# Side-chain substitutions in a minibinder against a pyridoxamine 5'-phosphate oxidase family protein

The target was a pyridoxamine 5'-phosphate oxidase family protein from Dehalogenimonas etheniformans.

Target sequence: MVLRTSKGVAAVRNIIINQLFAVLTTTNANQPHCNLIAFVITDNLKTIVFATIRNTQKYINLVQNPLVSLLIDNRTNQPSDISNASAVTVFGLASEVSDEKARYADQLIQRYPRLAEFIKQADTAIVTISISHYLLSDFHNTKRIKVK

Starting minibinder: NSLVNKIKKAVIKGLKVVKALFKAAKKGDLKALAAYQKESNALGTAILRNRVKAEKKGDDALADWFSDMHDKLLDIQESN

A model of the two together, with the target as the first chain:
């Protein structure tokens, strides 16, 4: 339903824009790998961008299998999280940017000025995630959210 | 375009195959479960790659079609 989809999208946006880091999940065959990333998301909620050095496990993994997920949550690590915390799982297809690298790098630097030197390094890859869908969850419920 | 039509037919056939494998896996067929996991993953990747290609060409109707097919795949994966 359009109204419920619009509310779900707003909830997803609110969680994502208020968190500095996401947990990226990649795989090496059947072995999952999790790590923190700094990221930006496009206003239309269709693309996430992050940077990584190519000599890292996450980069090796996403080149071999571009299906990735991210976890972004608003937990405070207090008992009230059981009632109040929500999480967003992002699913998508990862791809290294070859064109317009500087534009995406500038977006990351704007959000994370202290990472500018890292982002500008020659061996740093810029990766986009083309988002397929979201799961919005709390302790009680999970909903699939799609942005067309 | 002949190539686009071939891709669409492959996606539709893939969805039928994945659905049949899922049903067999739920009945305890371990070979079907392994095949389901492999085919479901391969189909999802193919759909999303083609959605990206359609988006880069500015073909929004085709991109939406692939998005709709991905929703159908997710519906199979979430069914019990």
């Amino acid at each position: 339903m359009v109204l419920r989809t619009s509310k779900g999208v707003a909830a997803v946006r609110n969680i994502i824009i208020n968190q500095l880091f996401a947990v990226l999940t990649t795989t090496n065959a059947n072995q999952p790998h999790c790590n923190l990333i700094a990221f930006v998301i496009t206003d239309n909620l269709k693309t996430i961008v992050f940077a990584t050095i190519r000599n890292t496990q996450k980069y090796i993994n996403l080149v071999q299998n571009p299906l990735v997920s991210l976890l972004i949550d608003n937990r405070t690590n207090q008992p009230s999280d059981i009632s109040n915390a929500s999480a967003v799982t992002v699913f998508g297809l990862a791809s290294e940017v070859s064109d317009e690298k500087a534009r995406y790098a500038d977006q990351l630097i704007q959000r994370y000025p202290r990472l500018a030197e890292f982002i500008k390094q020659a061996d740093t890859a810029i990766v986009t995630i083309s988002i397929s869908h979201y799961l919005l969850s709390d302790f009680h419920n999970t909903k699939r959210i799609k942005v067309k | 375009n002949s190539l686009v039509n071939k891709i669409k037919k492959a996606v539709i056939k893939g969805l039928k195959v994945v659905k049949a494998l899922f049903k067999a896996a739920k009945k305890g067929d371990l070979k079907a479960l392994a095949a389901y996991q492999k085919e479901s993953n391969a189909l999802g990747t193919a759909i999303l790659r083609n959605r990206v290609k359609a988006e880069k060409k500015g073909d929004d109707a085709l991109a939406d079609w692939f998005s709709d097919m991905h929703d159908k795949l997710l519906d199979i994966q979430e069914s019990n």

Every structure and effect on binding described here was predicted by computer, and none was measured.

## S67→D

Substituting aspartate for S67, in the binder's third helix, left the modelled interaction about as strong as in the starting design, which remained the incumbent. Serine had hydrogen-bonded to target K146, whereas aspartate lay against that lysine and formed a salt bridge. Binder R51 also came close to K146, so repulsion between like charges may have offset any benefit.

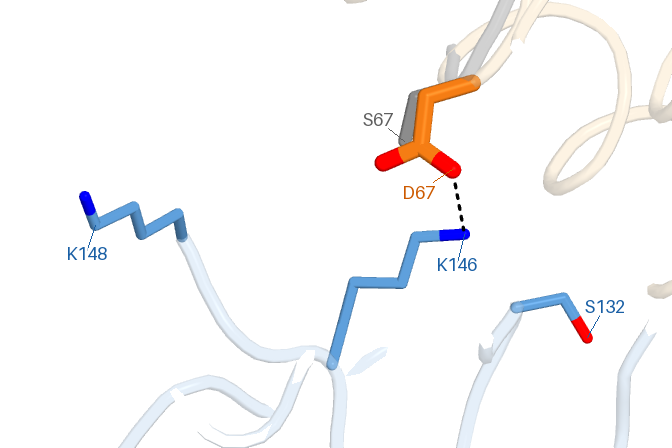
S67→D with target S132, K146 and K148, showing the old side chain in gray, the new one in orange and the target's residues in blue. The close-ups each come from a single predicted structure, whose polar contacts are dashed; a bond that most other predictions lack is treated as absent in the text.

## R51→K and L74→Y

With both R51→K in the second helix and L74→Y in the third, the modelled interaction became weaker. In the incumbent, R51 hydrogen-bonded to target S130 and the backbone of I131, while L74 rested against target H133 and R144. The mutant could not be placed reliably on the target, so neither its contacts nor each substitution's share of the loss could be established.

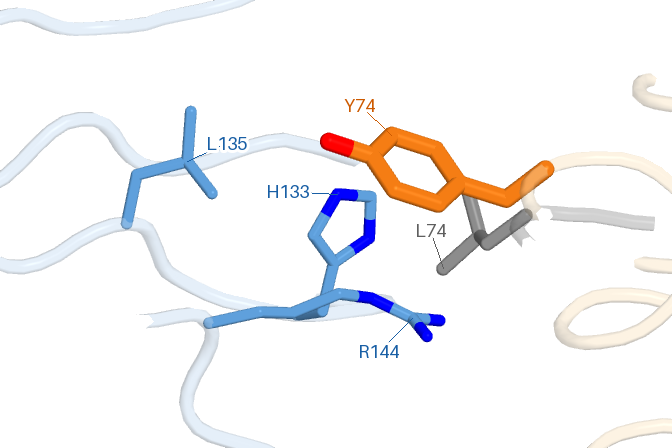
L74→Y with target H133, L135 and R144.

## E78→H

E78→H made no appreciable difference to the modelled interaction. The glutamate, near the end of the third helix, had formed a salt bridge with target R144, which histidine only grazed. That bridge appeared dispensable, perhaps because binder D75 already offered the arginine a negative partner.

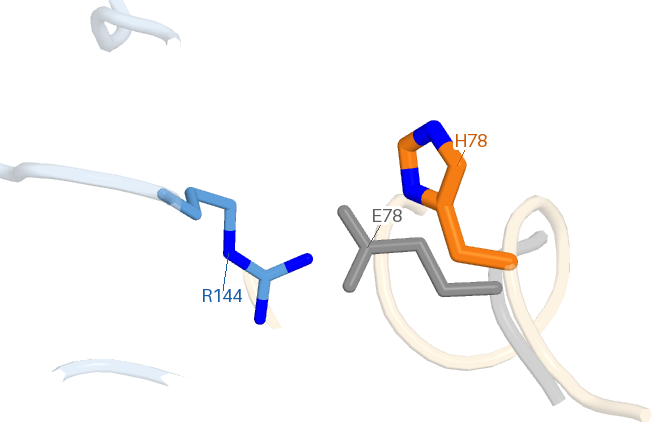
E78→H with target R144.

## S67→D and L74→I

Combining S67→D with L74→I strengthened the modelled interaction, and this mutant became the incumbent. D67 formed salt bridges with target K146 and K148, and binder D71 also reached K148, although R51 again approached the like charge of K146. I74 kept leucine's contacts with target H133 and R144.

Since S67→D alone had been neutral, isoleucine evidently mattered, either by itself or together with the aspartate. It branches closer to the backbone than leucine and may have seated the helix better against the target's lysines.

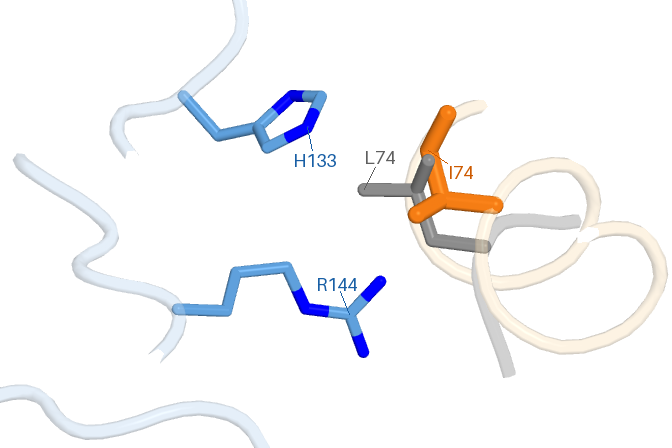
L74→I with target H133 and R144.

## R49→Y

The modelled interaction weakened when tyrosine replaced R49 in the second helix. Arginine had only brushed target P66 and L93 in the incumbent, and tyrosine retained just a faint contact with L93. So small a change in contacts did not explain the loss.

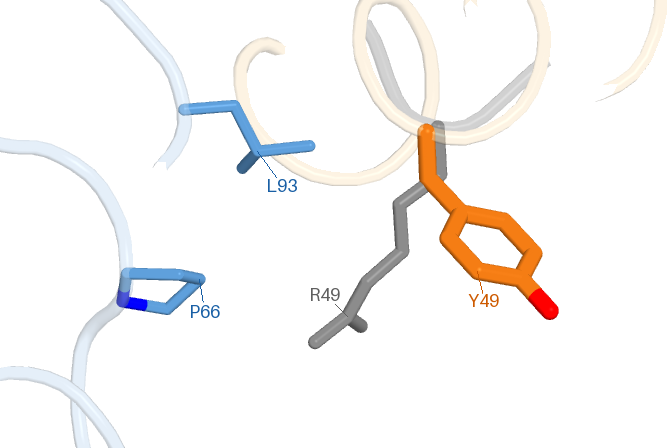
R49→Y with target P66 and L93.

## E78→T

The E78→T mutant matched the incumbent in modelled strength and was not retained. The short, neutral threonine gave up the salt bridge to target R144 and scarcely reached that residue, while binder D71 lost its bridge to target K148. As with histidine, removing the charge at position 78 carried no evident cost.

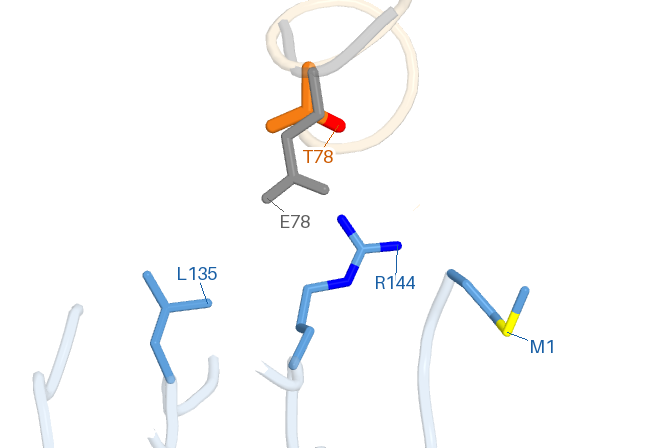
E78→T with target M1, L135 and R144.

## D67→E

D67→E made the modelled interaction far weaker. The aspartate had paired with target K146 and K148, but the glutamate mutant had no dependable docked arrangement. Both residues carry the same charge, so the extra methylene group was the likely difficulty. Serine and aspartate, which had both been accommodated here, are shorter.

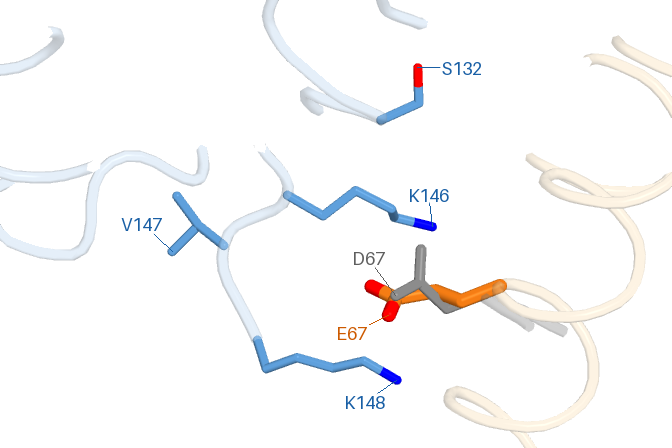
D67→E with target S132, K146, V147 and K148.

## I74→K

Lysine in place of I74 sharply weakened the modelled interaction. Isoleucine had supplied a compact nonpolar surface against target H133 and R144, and without it the binder's position became uncertain. A flexible, positively charged side chain would plausibly pack less well there and be repelled by the arginine.

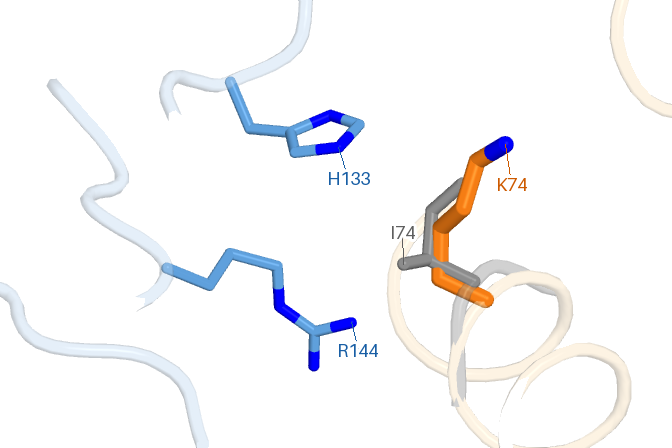
I74→K with target H133 and R144.

## H70→N

The modelled interaction grew stronger with H70→N, which was carried forward in the new incumbent. Histidine, in the third helix, had made only marginal contact with target S132, whereas asparagine hydrogen-bonded to it. Binder N41 also settled against target L67. The smaller amide probably suited the position of the serine better than the ring did, and may have let the binder sit closer.

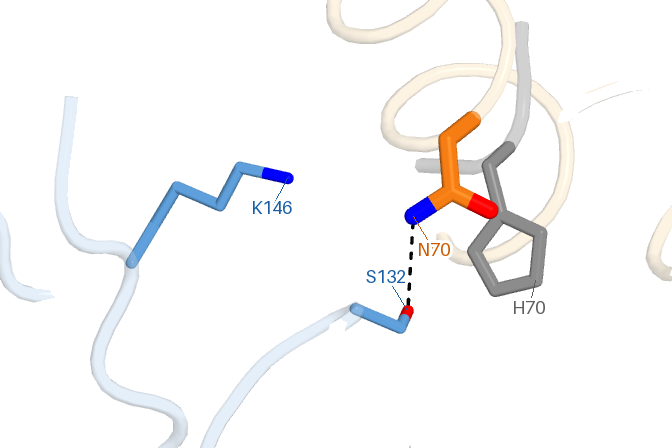
H70→N with target S132 and K146.

## R51→K

On its own, R51→K left the modelled interaction much weaker. The hydrogen bonds to target S130 and the I131 backbone disappeared, as did the packing of binder N41 on target L67, yet lysine remained near the positive charge of target K146. It thus kept arginine's apparent liability without replacing its broad, hydrogen-bonding guanidinium group. This substitution might also have accounted for the earlier double mutant's loss, leaving the effect of L74→Y unresolved.

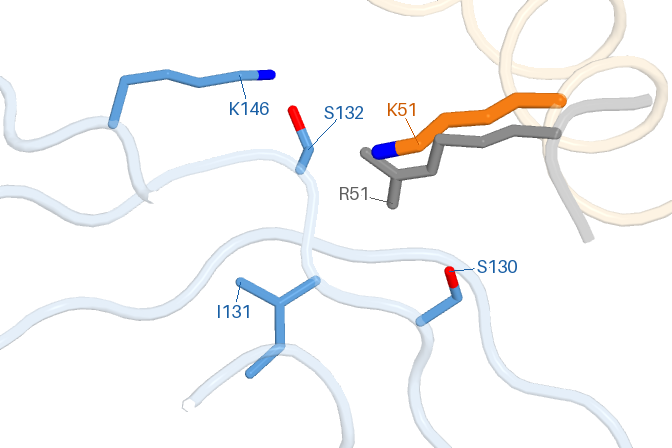
R51→K with target S130, I131, S132 and K146.

## R49→S

Shortening R49 to serine had little effect on the modelled interaction, and the incumbent stood. Arginine lay against target L93 in this background, while serine made only glancing contact. The long side chain therefore seemed to contribute little.

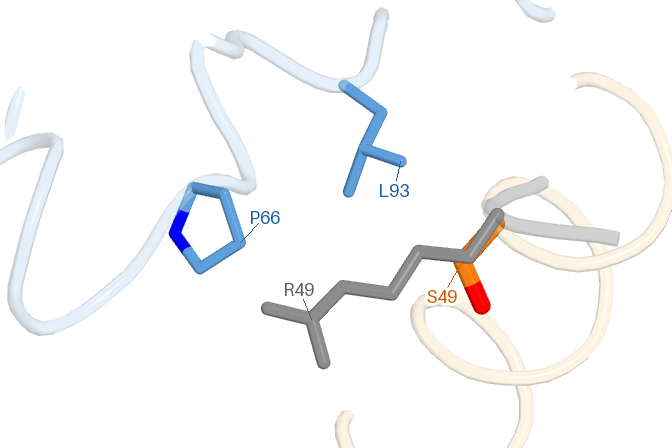
R49→S with target P66 and L93.

## D67→S and I74→L

Restoring the original residues through D67→S and I74→L, with N70 still present, greatly weakened the modelled interaction. S67 had no persistent target contact in place of the aspartate's bridges to K146 and K148, though L74 still met target H133 and R144. Binder D71 lost its bridge to K146, and N41 left target L67.

Other changes looked helpful but did not compensate: binder D75 paired with K146, N70 hydrogen-bonded to the backbone of target S132, and R51 moved away from K146. The rearrangement suggested that D67 and I74 together helped position the binder, although their separate contributions were not resolved.

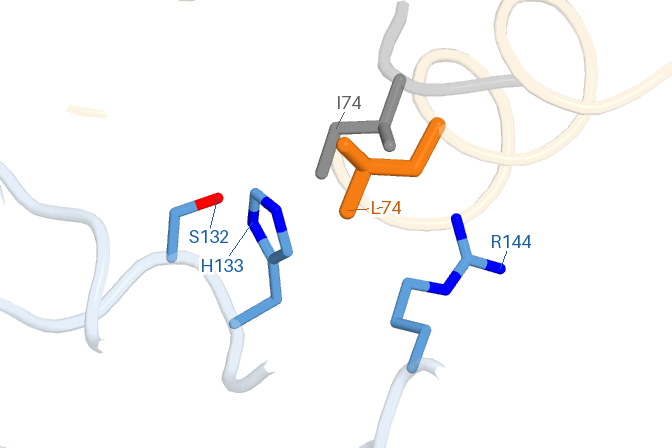
I74→L with target S132, H133 and R144.

## R51→Y

A large drop in modelled strength followed R51→Y. Tyrosine lost the hydrogen bonds to target S130 and the I131 backbone and merely skimmed target K46. Removing the positive charge near target K146 did not make up for this. Together with the lysine mutant, the result implied that arginine's reach and hydrogen-bonding geometry were what counted.

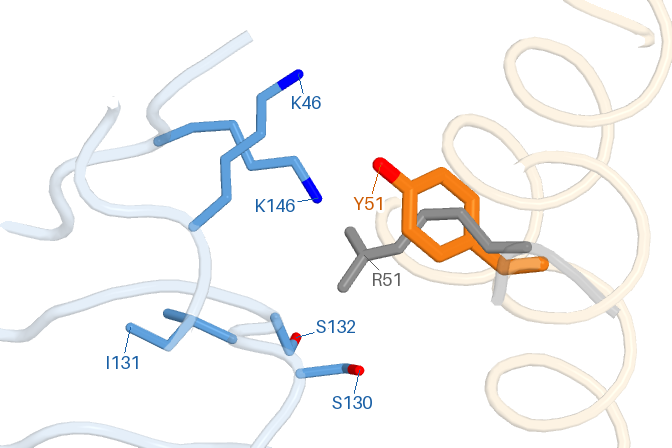
R51→Y with target K46, S130, I131, S132 and K146.

## G44→E

G44→E, in the second helix, produced a stronger modelled interaction and a new incumbent. Glycine had made no lasting contact with the target, whereas glutamate packed against target L67. No salt bridge appeared, so the gain may have come from the side chain's methylene groups covering the leucine. Glutamate also favors helix formation more than glycine does, which could have helped.

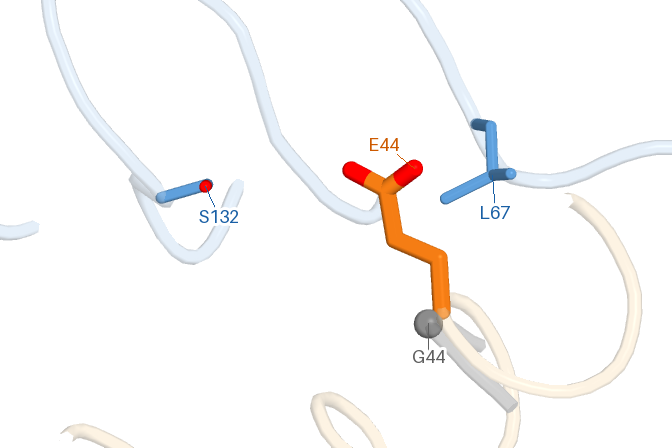
G44→E with target L67 and S132.

## T45→I

At the neighboring position, T45→I left the modelled interaction essentially unchanged and was not kept. Threonine had lightly touched target P66, L67 and L93. Isoleucine packed more fully against P66 and L67, and binder D67 regained a bridge to target K148 that the incumbent lacked. These added contacts, though chemically reasonable, brought no evident advantage.

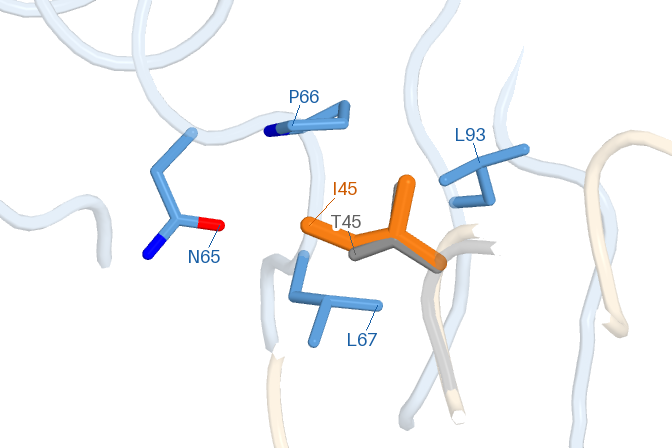
T45→I with target N65, P66, L67 and L93.

## A34→E

The modelled interaction was neither stronger nor weaker to any clear degree after A34→E. Neither alanine nor glutamate at this second-helix position made sustained contact with the target, so the new charge presumably had no partner within reach.

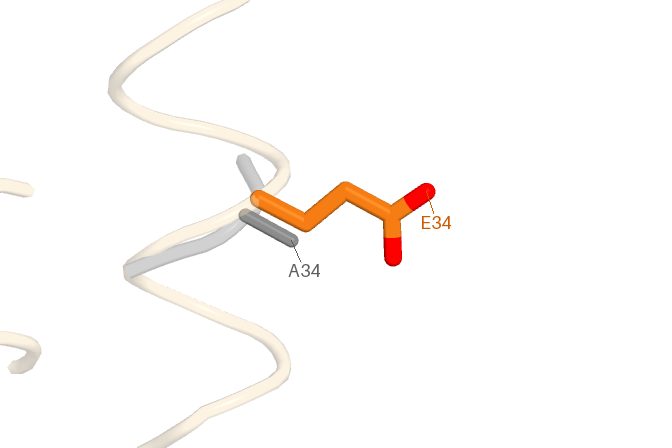
A34→E, with no target residue close enough to be drawn.

## R49→Y with N70 and E44 present

Introduced into the incumbent that now carried N70 and E44, R49→Y left the modelled strength about the same and was not adopted. Arginine's packing against target L93 gave way to a slight touch by tyrosine. Binder D67, D68 and D71 gained bridges to target K148, while D71 lost one to target R4. These shifts did not clearly explain why a previously harmful substitution was now tolerated, but its effect evidently depended on the surrounding design.

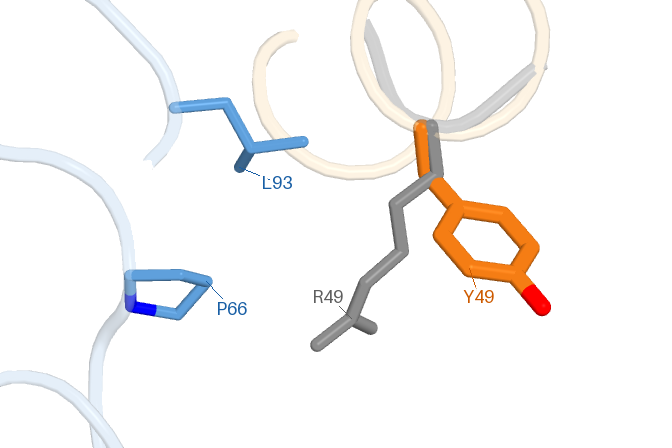
R49→Y with target P66 and L93.

## The best design and the target's preferences

The best design carried G44→E, S67→D, H70→N and L74→I. Its modelled interaction was far stronger than that of the starting design, and its interface was predicted with confidence.

Final sequence: NSLVNKIKKAVIKGLKVVKALFKAAKKGDLKALAAYQKESNALETAILRNRVKAEKKGDDALADWFDDMNDKLIDIQESN

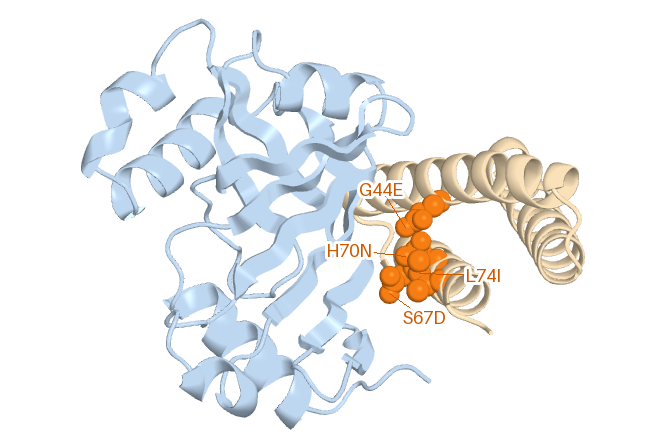
The whole final complex, with the target in pale blue, the binder in pale orange and the side chains that differ from the start as orange spheres.

The predictions favored a binder whose second and third helices met the target's strands with closely fitted side chains. The target's S130–S132 stretch called for hydrogen bonds, supplied by arginine at binder position 51 and asparagine at 70. Target H133 and R144 suited a compact nonpolar residue at 74, with isoleucine preferred when aspartate occupied 67. Target L67 favored a side chain at binder position 44, where glutamate outperformed glycine.

The target's positive residues were met by acidic ones: binder D67 and D71 paired with K146, D71 with R4, and D75 and E78 with R144. Binder L48 rested on target L93 and S132. Of these binder residues, L48, D71 and D75 were never varied, so their importance remained untested, while E78 proved replaceable. Substitutions at binder positions 34, 45 and 49 offered no predicted gain.

The predictions argued most strongly against lysine or tyrosine at 51, glutamate at 67, lysine at 74, and returning 67 and 74 together to serine and leucine. At 51 and 67, even keeping the charge was insufficient, and the favored side chains were those that also had the length and shape to fit their partners.